# An antibody Fv against the MerR surface around its acidic loop

The surface covered by this antibody Fv lay on MerR, a DNA-binding protein from Sphingobacterium. It consisted of a helix carrying tyrosines, leucines and charged side chains, the short acidic loop that followed it, and a neighbouring basic patch from earlier in the chain.

Target sequence, possibly one domain of the full protein: MMETTKIKVIDFCHSRKVEASFIQILRDSELIHITVEQNVEYVDEDELRNLERFAALYYDLDVNPQGIEVAHHLLQKVERLQEELRLLQAKMRSLEQG

Starting Fv: VH: QVQLVQSGAEVKKPGASVKVSCKASGYDIGKYMMHWVRQAPGQGLEWMGWILDALDLINYAQKVQGRVTMTADTSTSTAYMDLRSLRSDDTAVYYCARIRLQGDDNVWGQGTTVTVSS VL: DIVMTQTPLSLSVTPGQPASISCKSSQSLVESEGKNRVYWYLQKPGQPPQLLIYEASNRASGVPDRFSGSGSGTDFTLKISRVEAEDVGIYYCMQGVSNPLTFGQGTKVEIK

Computed backbone of the complex, before any changes:
Amino acid sequence: MMETTKIKVIDFCHSRKVEASFIQILRDSELIHITVEQNVEYVDEDELRNLERFAALYYDLDVNPQGIEVAHHLLQKVERLQEELRLLQAKMRSLEQG
Amino acid sequence: QVQLVQSGAEVKKPGASVKVSCKASGYDIGKYMMHWVRQAPGQGLEWMGWILDALDLINYAQKVQGRVTMTADTSTSTAYMDLRSLRSDDTAVYYCARIRLQGDDNVWGQGTTVTVSS
Amino acid sequence: DIVMTQTPLSLSVTPGQPASISCKSSQSLVESEGKNRVYWYLQKPGQPPQLLIYEASNRASGVPDRFSGSGSGTDFTLKISRVEAEDVGIYYCMQGVSNPLTFGQGTKVEIK
């Protein structure tokens, strides 16, 4: 398992035009994990996809934090089902050839 | 420096289609909602829909549903609006816009004039 | 669809005098956090719309303090305390509560 790259929260907020208060809301709701090193806040690169989705829901679609939590749960469920479907399809192809 | 630069003016006949491009610079278009808004000559602004690539979501205004396709190509940083089966009442200036409902983040392209005439 | 009705549709203003534009919505524009999802735009001649006021009363970045927005629920007002030549154009209110996003008919502001 490869270690993931950390991204500074302040850099993400500046480039994505995201308020620090929103990041705190996500942290308080346990939707993202923030590590602190030498008073600098970081988020793992593998969480960026979710962070971008949460920002889009909040800022672009005006979904409140409770709705973001529900949407996140539903998206995770869909992604699990899509992965299971992909694996099943791969097994079917293998059985047909062999 | 966030900018949206649109393709040039188009003249089309009824029944044809038009594909307007909107090239973004200064940000990743896959991460922000892109709206399309049009303005007929001497008239107000009419929302046509939006695309949000981050969530794989698209929403079209009912008036153009079935005739419009909105896409985003993140590799070229370009959004597209393809309007088919053109009618004379589709004559308008078409804008792409990054509009955020929470806050003041609001960036518009310069507009693309589409004229539909026989 | 939420209908946005602007009054007046045209204003002719002496430079330095105030101007006021009303926008009324067909239903309440208050969202879950108590904020009014109303936006004011200025479209100068030959230009795309530019945002002046967001969430009914907040000035967008770079907008002069002579512009102010107020109102709640269904009634909203844009005020210009002292109209300047650069303020000429068409003003639109927009609601951000539900799709389709809808705009008022526009108010043309001219200097006389």
């Amino acid at each position: 398992m490869m270690e993931t790259t950390k991204i500074k929260v302040i850099d993400f907020c500046h480039s994505r035009k995201v308020e620090a208060s929103f990041i705190q809301i996500l942290r308080d709701s346990e939707l993202i994990h923030i590590t602190v090193e030498q008073n600098v806040e970081y988020v793992d690169e593998d969480e960026l996809r979710n962070l971008e989705r949460f920002a889009a829901l909040y800022y672009d679609l005006d979904v409140n934090p409770q709705g973001i939590e529900v949407a996140h749960h539903l998206l995770q469920k869909v992604e699990r089902l899509q992965e299971e479907l992909r694996l099943l399809q791969a097994k079917m192809r293998s059985l047909e050839q062999g | 420096q966030v900018q949206l630069v649109q393709s040039g003016a188009e003249v089309k006949k009824p029944g044809a289609s038009v594909k307007v491009s909107c090239k973004a610079s200064g940000y990743d278009i896959g991460k922000y909602m892109m709206h399309w808004v049009r303005q007929a000559p001497g008239q107000g602004l009419e929302w046509m829909g939006w695309i949000l690539d981050a969530l794989d979501l698209i929403n079209y205004a009912q008036k153009v549903q079935g005739r419009v396709t909105m896409t985003a190509d993140t590799s070229t940083s370009t959004a597209y609006m393809d309007l088919r089966s053109l009618r004379s009442d589709d004559t308008a200036v078409y804008y792409c816009a990054r509009i955020r409902l929470q806050g003041d983040d609001n960036v518009w392209g310069q507009g693309t004039t589409v004229t539909v005439s026989s | 669809d939420i209908v946005m009705t602007q009054t007046p549709l045209s204003l002719s203003v002496t430079p330095g005098q105030p101007a006021s534009i009303s926008c009324k919505s067909s239903q309440s524009l208050v969202e879950s956090e108590g904020k009014n999802r109303v936006y004011w735009y200025l479209q100068k001649p030959g230009q795309p719309p530019q945002l002046l006021i967001y969430e009914a009363s907040n000035r967008a970045s770079g907008v002069p303090d002579r512009f102010s927005g107020s109102g709640s629920g269904t009634d909203f007002t844009l005020k210009i305390s002292r109209v300047e030549a650069e303020d000429v154009g068409i003003y639109y209110c927009m609601q951000g509560v539900s799709n389709p996003l809808t705009f008022g008919q526009g108010t043309k502001v001219e200097i006389k």

All structures and binding effects here came from computation, and none was measured. Numbering runs sequentially along each chain and follows no antibody scheme. Fv residues are labelled heavy or light, and MerR residues are labelled target.

## CDR-L1 and CDR-H3 beside the charged patches

Trial 1 made light p.Arg37Tyr in CDR-L1, and it underperformed the starting design in silico. Light Arg37 had formed a salt bridge with target Asp62, in the loop after the helix. The variant could not be placed reliably on MerR, so the tyrosine's contacts were unknown. A rigid aromatic ring may have fitted poorly where a flexible polar side chain had reached toward a carboxylate.

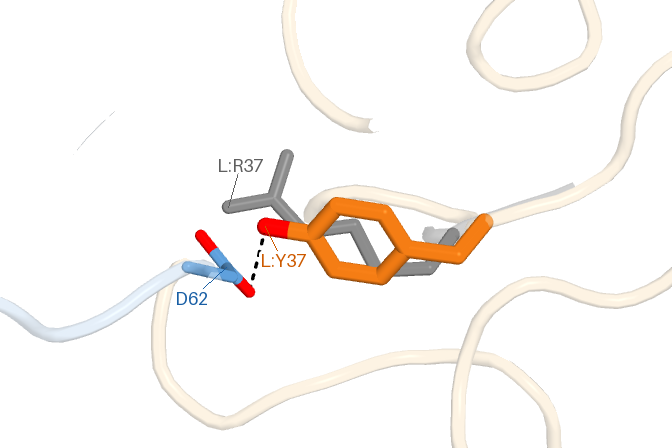
Light p.Arg37Tyr beside target Asp62, with the old side chain in gray, the new one in orange and target residues in blue. In every panel, a dashed line is a polar contact in that particular model; only those that persist from model to model count as bonds in the text.

Trial 2 combined heavy p.Arg98Pro + light p.Glu33Ile and was predicted to bind more weakly than the start. Heavy Arg98, in CDR-H3, had sat near the similarly charged target Lys17, while light Glu33, in CDR-L1, had only grazed target Tyr58. No dependable binding geometry emerged for the variant. Proline could have distorted CDR-H3, or isoleucine could have been unsuitable at a polar site, but the pairing left the cause open.

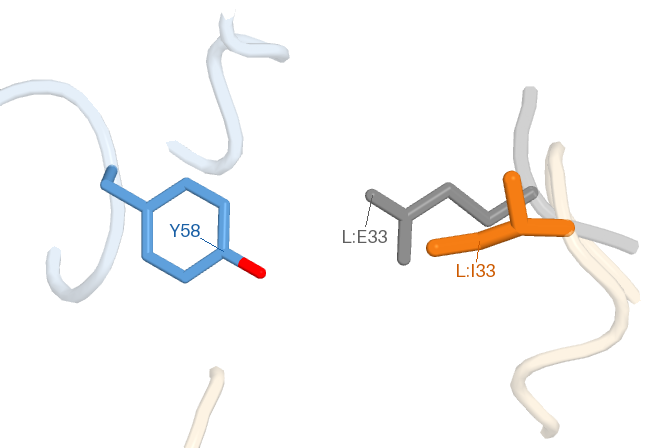
Light p.Glu33Ile shown with target Tyr58.

With heavy p.Arg100Asn, trial 3 underperformed in silico, leaving the start as the best design so far. This CDR-H3 arginine had hydrogen-bonded to the backbone of target Arg16 and Lys17, rested against target Tyr59 and formed a salt bridge with target Asp60. It had also brought its charge close to that of target Arg16. The variant's placement was uncertain, but a short, neutral asparagine probably could not span the basic patch and the helix as arginine had.

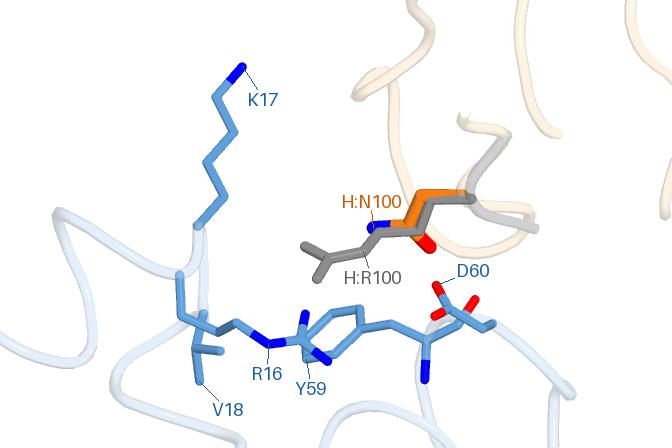
Heavy p.Arg100Asn, laid onto the earlier design's pose, among target Arg16, Lys17, Tyr59 and Asp60.

Trial 4 introduced heavy p.Gln102Arg, also in CDR-H3, and the variant was predicted to bind more tightly. Glutamine had lain against target Tyr58 and Tyr59, with hydrogen bonds to the backbone of the former and, main chain to main chain, to the latter. Arginine preserved these and added a hydrogen bond to the target Tyr58 side chain. It also packed against target Asp62, where a salt bridge replaced the glutamine's hydrogen bond.

Elsewhere, heavy Ala54 gained a backbone hydrogen bond to target Arg53, and heavy Arg100 lost its salt bridge to target Asp60. The net benefit plausibly came from a side chain long enough to lie along the tyrosines and still deliver a positive charge to the loop. The substitution was carried forward.

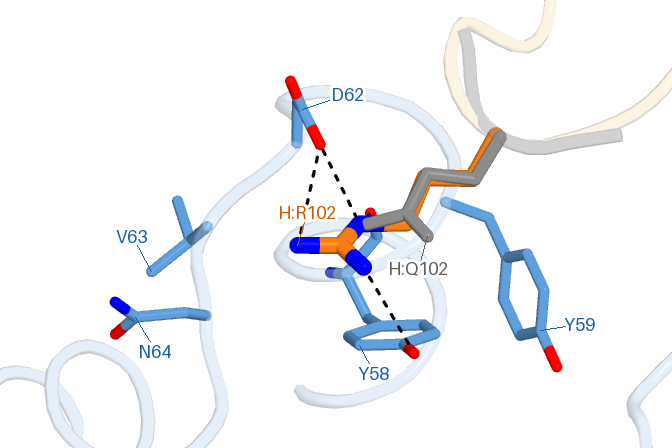
Heavy p.Gln102Arg with target Tyr58, Tyr59, Asp62, Val63 and Asn64.

Trial 5 repeated light p.Arg37Tyr on this new background, where it underperformed the best design so far by a large margin in silico. Light Arg37 had both packed against target Asp62 and paired with its charge. Once again the tyrosine variant yielded no trustworthy complex, which suggested that having heavy Arg102 on the same aspartate did not make the ring acceptable.

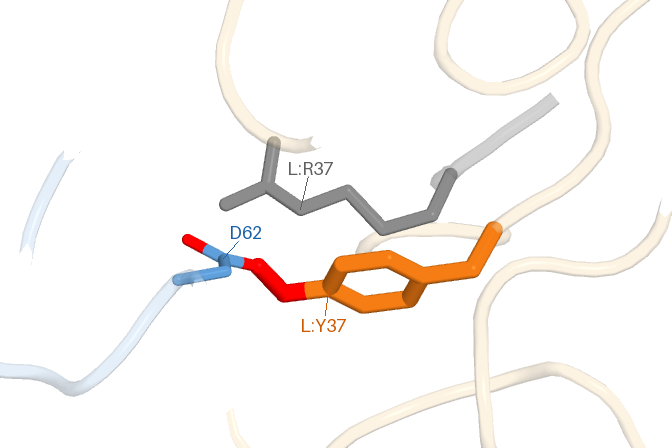
Light p.Arg37Tyr next to target Asp62.

In trial 6, light p.Ser32Thr left predicted binding essentially unchanged and was not kept. Serine and threonine alike made only glancing contact with target Asn64 from CDR-L1. Threonine retained the hydroxyl, and its extra methyl group apparently found little to do.

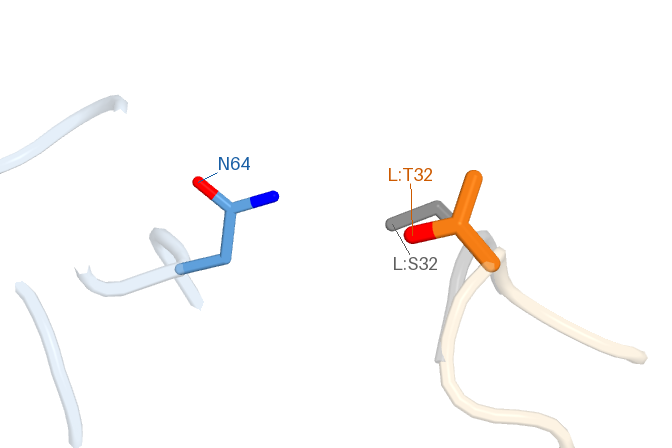
Light p.Ser32Thr near target Asn64.

## The helix face and the adjoining loop

Trial 7 paired heavy p.Ala54Ile + light p.Glu31Asn and outperformed the best design so far in silico. In CDR-H2, heavy Ala54 had offered just a backbone hydrogen bond to target Arg53. Isoleucine kept that bond and settled against target Glu52 and Arg53, whose side chains have nonpolar stems beneath their charged tips.

In CDR-L1, light Glu31 had scarcely reached target Asp62, whereas asparagine hydrogen-bonded to it. That exchanged a negative charge near a carboxylate for a neutral donor. Both changes made chemical sense, and neither was tested alone, so the credit could not be divided. Both were carried forward.

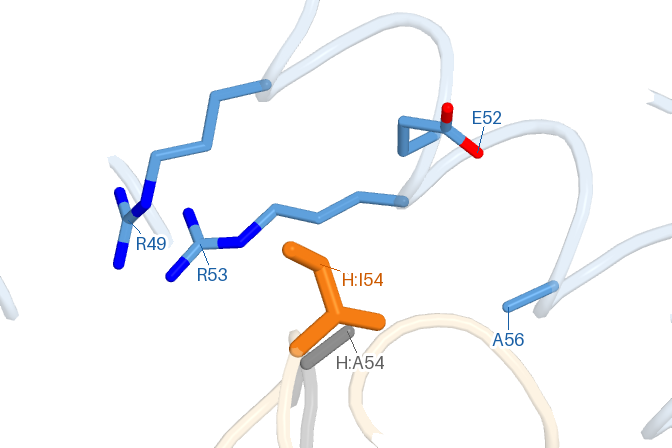
Heavy p.Ala54Ile with target Arg49, Glu52, Arg53 and Ala56.

Heavy p.Met33Val, the CDR-H1 substitution of trial 8, was predicted to bind far more tightly and became part of the best design so far. Methionine and valine each made a backbone hydrogen bond to target Asp60 and packed against target Asp60 and Leu61, so the contacts did not explain the large gain. One possibility was that a compact, beta-branched side chain filled the space with less strain and less flexibility to lose.

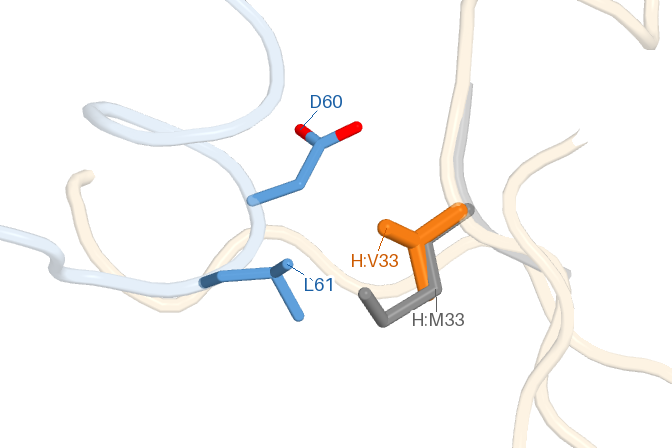
Heavy p.Met33Val beside target Asp60 and Leu61.

Trial 9 returned to light p.Ser32Thr, which performed on a par with the best design so far in silico. By this point light Ser32 was hydrogen-bonded to target Asn64, and threonine made the same bond. Either hydroxyl seemed to serve, and serine stayed.

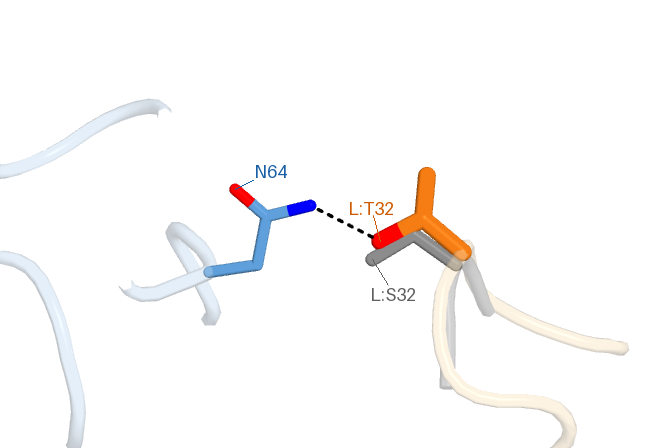
Light p.Ser32Thr alongside target Asn64.

## Charge pairs at target Glu52 and Asp62

Trial 10 tested heavy p.Lys31Asn + light p.Arg37Gln, with no clear change in predicted binding. In CDR-H1, heavy Asn31 retained the lysine's backbone hydrogen bond to target Arg16 and its packing against target Glu52, but lost the salt bridge to that glutamate. Light Gln37 gave up the arginine's packing and salt bridge at target Asp62, and merely brushed it.

Unless the substitutions offset each other, neither charge pair was essential on this background. That suggested the earlier trouble with tyrosine at light position 37 involved its shape or bulk as well as any loss of charge. The pair was not adopted.

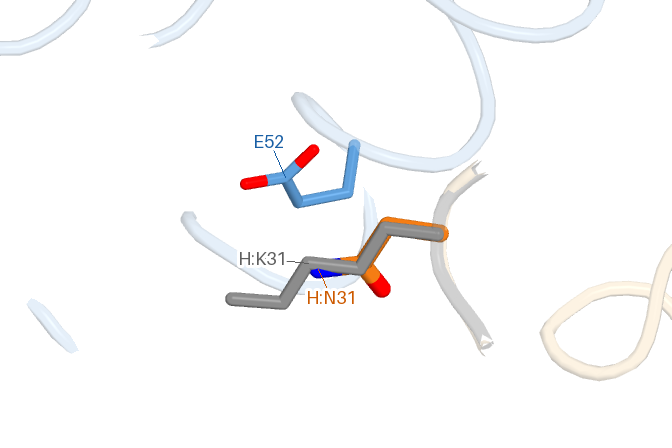
Heavy p.Lys31Asn beside target Glu52.

Weaker binding was predicted for heavy p.Arg102Trp in trial 11. Tryptophan still lay against target Tyr58 and Tyr59 and kept the main-chain bond to the latter. It lost the hydrogen bonds to target Tyr58, along with the packing and salt bridge at target Asp62. Nearby, heavy Arg100 lost its salt bridge to target Asp60, which had re-formed in the best design so far, and came to rest on target Lys17. Light Asn31 gained packing against target Asp62.

Together with the glutamine comparison, this implied that covering the tyrosines was only part of the job, and that arginine's charged, hydrogen-bonding tip mattered too. Heavy Arg102 was retained.

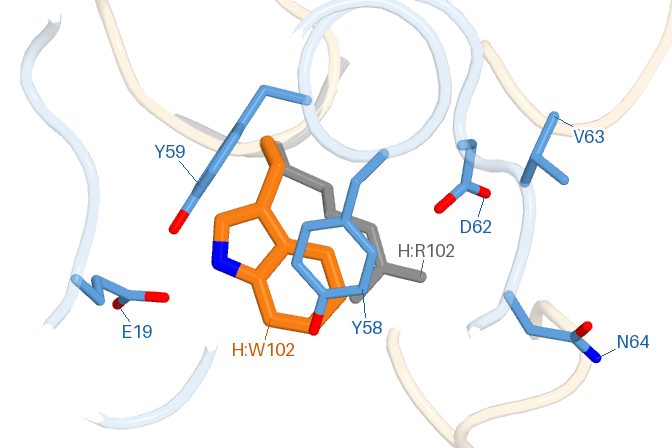
Heavy p.Arg102Trp among target Glu19, Tyr58, Tyr59, Asp62, Val63 and Asn64.

Trial 12, heavy p.Lys31Ala + light p.Arg37Lys, roughly matched the best design so far in silico and was set aside. Heavy Ala31 kept the backbone bond to target Arg16 and still touched target Glu52, without a salt bridge. Light Lys37 reproduced the arginine's packing and charge pairing with target Asp62. A backbone bond needs no particular side chain, which may explain why so much of heavy Lys31 could be trimmed away.

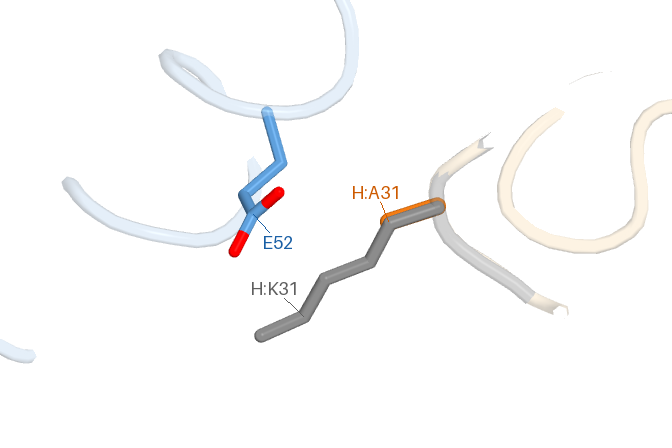
Heavy p.Lys31Ala shown with target Glu52.

## The heavy chain over target Arg16, Asp60 and Leu61

In trial 13, heavy p.Val33Asn underperformed in silico, so valine stayed. Asparagine maintained the backbone bond and packing with target Asp60 but no longer contacted target Leu61, which heavy Leu52 picked up. Farther along CDR-H2, heavy Ile54 lost its packing against target Arg49, and heavy Leu55 lost contact with target Leu75. Since asparagine is close to valine in size, compactness alone seemed insufficient. A polar amide was probably a poor partner for the leucine.

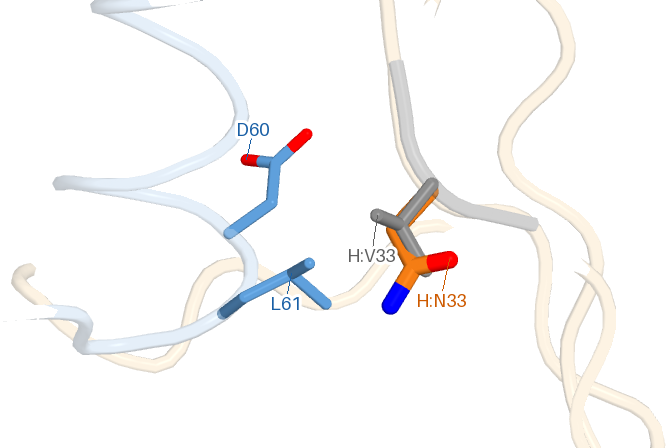
Heavy p.Val33Asn next to target Asp60 and Leu61.

Trial 14 made heavy p.Tyr32Ile in CDR-H1 and was predicted to bind about as tightly as the best design so far. Tyrosine had leaned on target Arg16, whereas isoleucine only skimmed target Asp60, and heavy Lys31 lost its backbone bond to target Arg16. In exchange, heavy Arg98 gained a salt bridge to target Asp60. Heavy Arg100 packed against that aspartate and no longer sat close to the positive charge of target Arg16. The gains and losses may have cancelled, and tyrosine was kept.

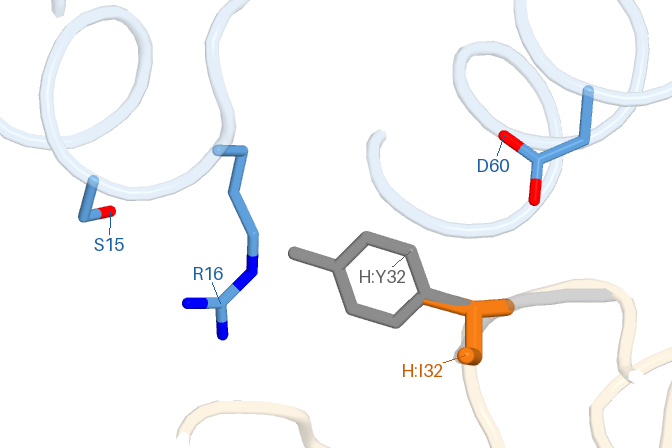
Heavy p.Tyr32Ile with target Ser15, Arg16 and Asp60.

Predicted binding held steady in trial 15, with heavy p.Lys31Leu + light p.Arg37Lys, and neither substitution was carried forward. Heavy Leu31 preserved the backbone bond to target Arg16 and the packing against target Glu52 while dropping the salt bridge. Light Lys37 again stood in for arginine at target Asp62. Polar, small and hydrophobic replacements had now all been tolerated at heavy position 31, although always alongside a light-chain change.

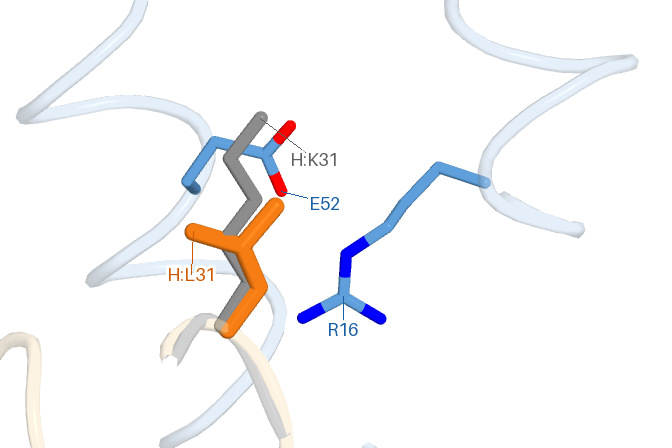
Heavy p.Lys31Leu near target Arg16 and Glu52.

Trial 16 combined heavy p.Val33Tyr + heavy p.Trp50Leu and was predicted to bind far more weakly. Heavy Tyr33 made the same kinds of contact with target Asp60 and Leu61 as valine had. In CDR-H2, heavy Trp50 had packed against target Leu61, but its replacement found no consistent contact with MerR. Heavy Leu55 also lost touch with target Leu75. Crowding by the tyrosine, removal of the broad tryptophan ring, or both could have disrupted this hydrophobic cluster. The pair was discarded.

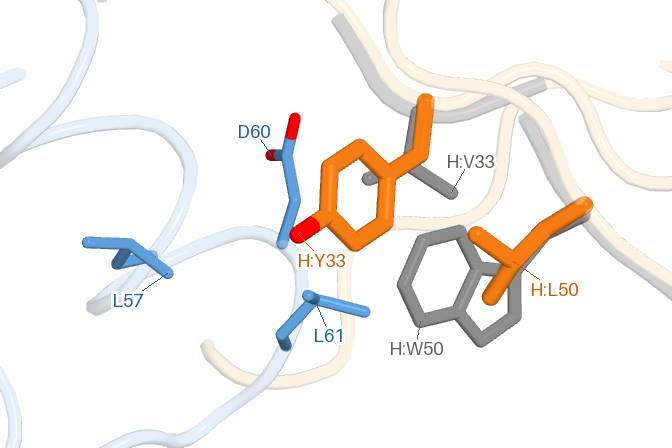
Heavy p.Val33Tyr + heavy p.Trp50Leu with target Leu57, Asp60 and Leu61.

## The interface as a whole

The best design overall was the one from trial 8, carrying heavy p.Met33Val + heavy p.Ala54Ile + heavy p.Gln102Arg + light p.Glu31Asn. It was predicted to bind far more tightly than the start, and its interface was modelled with confidence.

Final Fv: VH: QVQLVQSGAEVKKPGASVKVSCKASGYDIGKYVMHWVRQAPGQGLEWMGWILDILDLINYAQKVQGRVTMTADTSTSTAYMDLRSLRSDDTAVYYCARIRLRGDDNVWGQGTTVTVSS VL: DIVMTQTPLSLSVTPGQPASISCKSSQSLVNSEGKNRVYWYLQKPGQPPQLLIYEASNRASGVPDRFSGSGSGTDFTLKISRVEAEDVGIYYCMQGVSNPLTFGQGTKVEIK

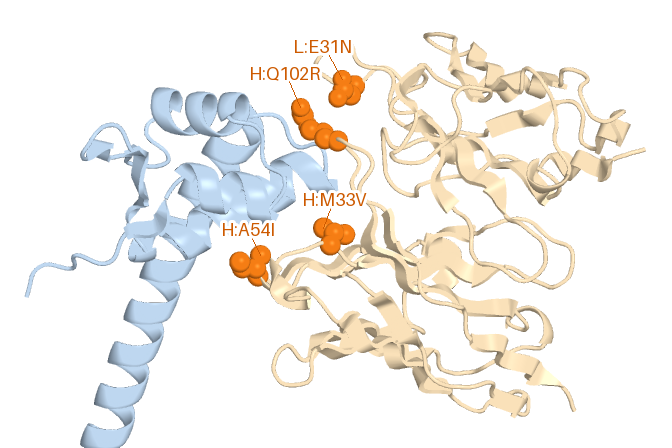
The whole final complex, with MerR in pale blue, the Fv in pale orange and the side chains that differ from the start as orange spheres.

Along the helix, the predictions favored close hydrophobic packing. Compact, nonpolar valine did best among the residues tried at heavy position 33, sharing target Leu61 with heavy Trp50. Heavy Leu52, Ile54 and Leu55 extended the coverage across target Arg49, Glu52, Arg53, Ala56 and Leu57.

Around the aspartates, they favored positive charge and hydrogen-bond donors. Heavy Arg100 paired with target Asp60, and heavy Arg102 linked target Tyr58 to target Asp62, while the backbones of heavy Leu101 and Arg102 bonded to that of target Tyr59. Light Asn31 supplied a neutral partner for target Asp62, although its benefit was seen only together with heavy Ile54. Light position 37 accepted arginine, lysine or glutamine, all flexible and polar, and heavy positions 31 and 32 and light position 32 tolerated the replacements tried.

The predictions argued against tyrosine at light position 37, asparagine at heavy positions 33 or 100, and tryptophan at heavy position 102. They also disfavored heavy Pro98 combined with light Ile33, and heavy Tyr33 combined with heavy Leu50.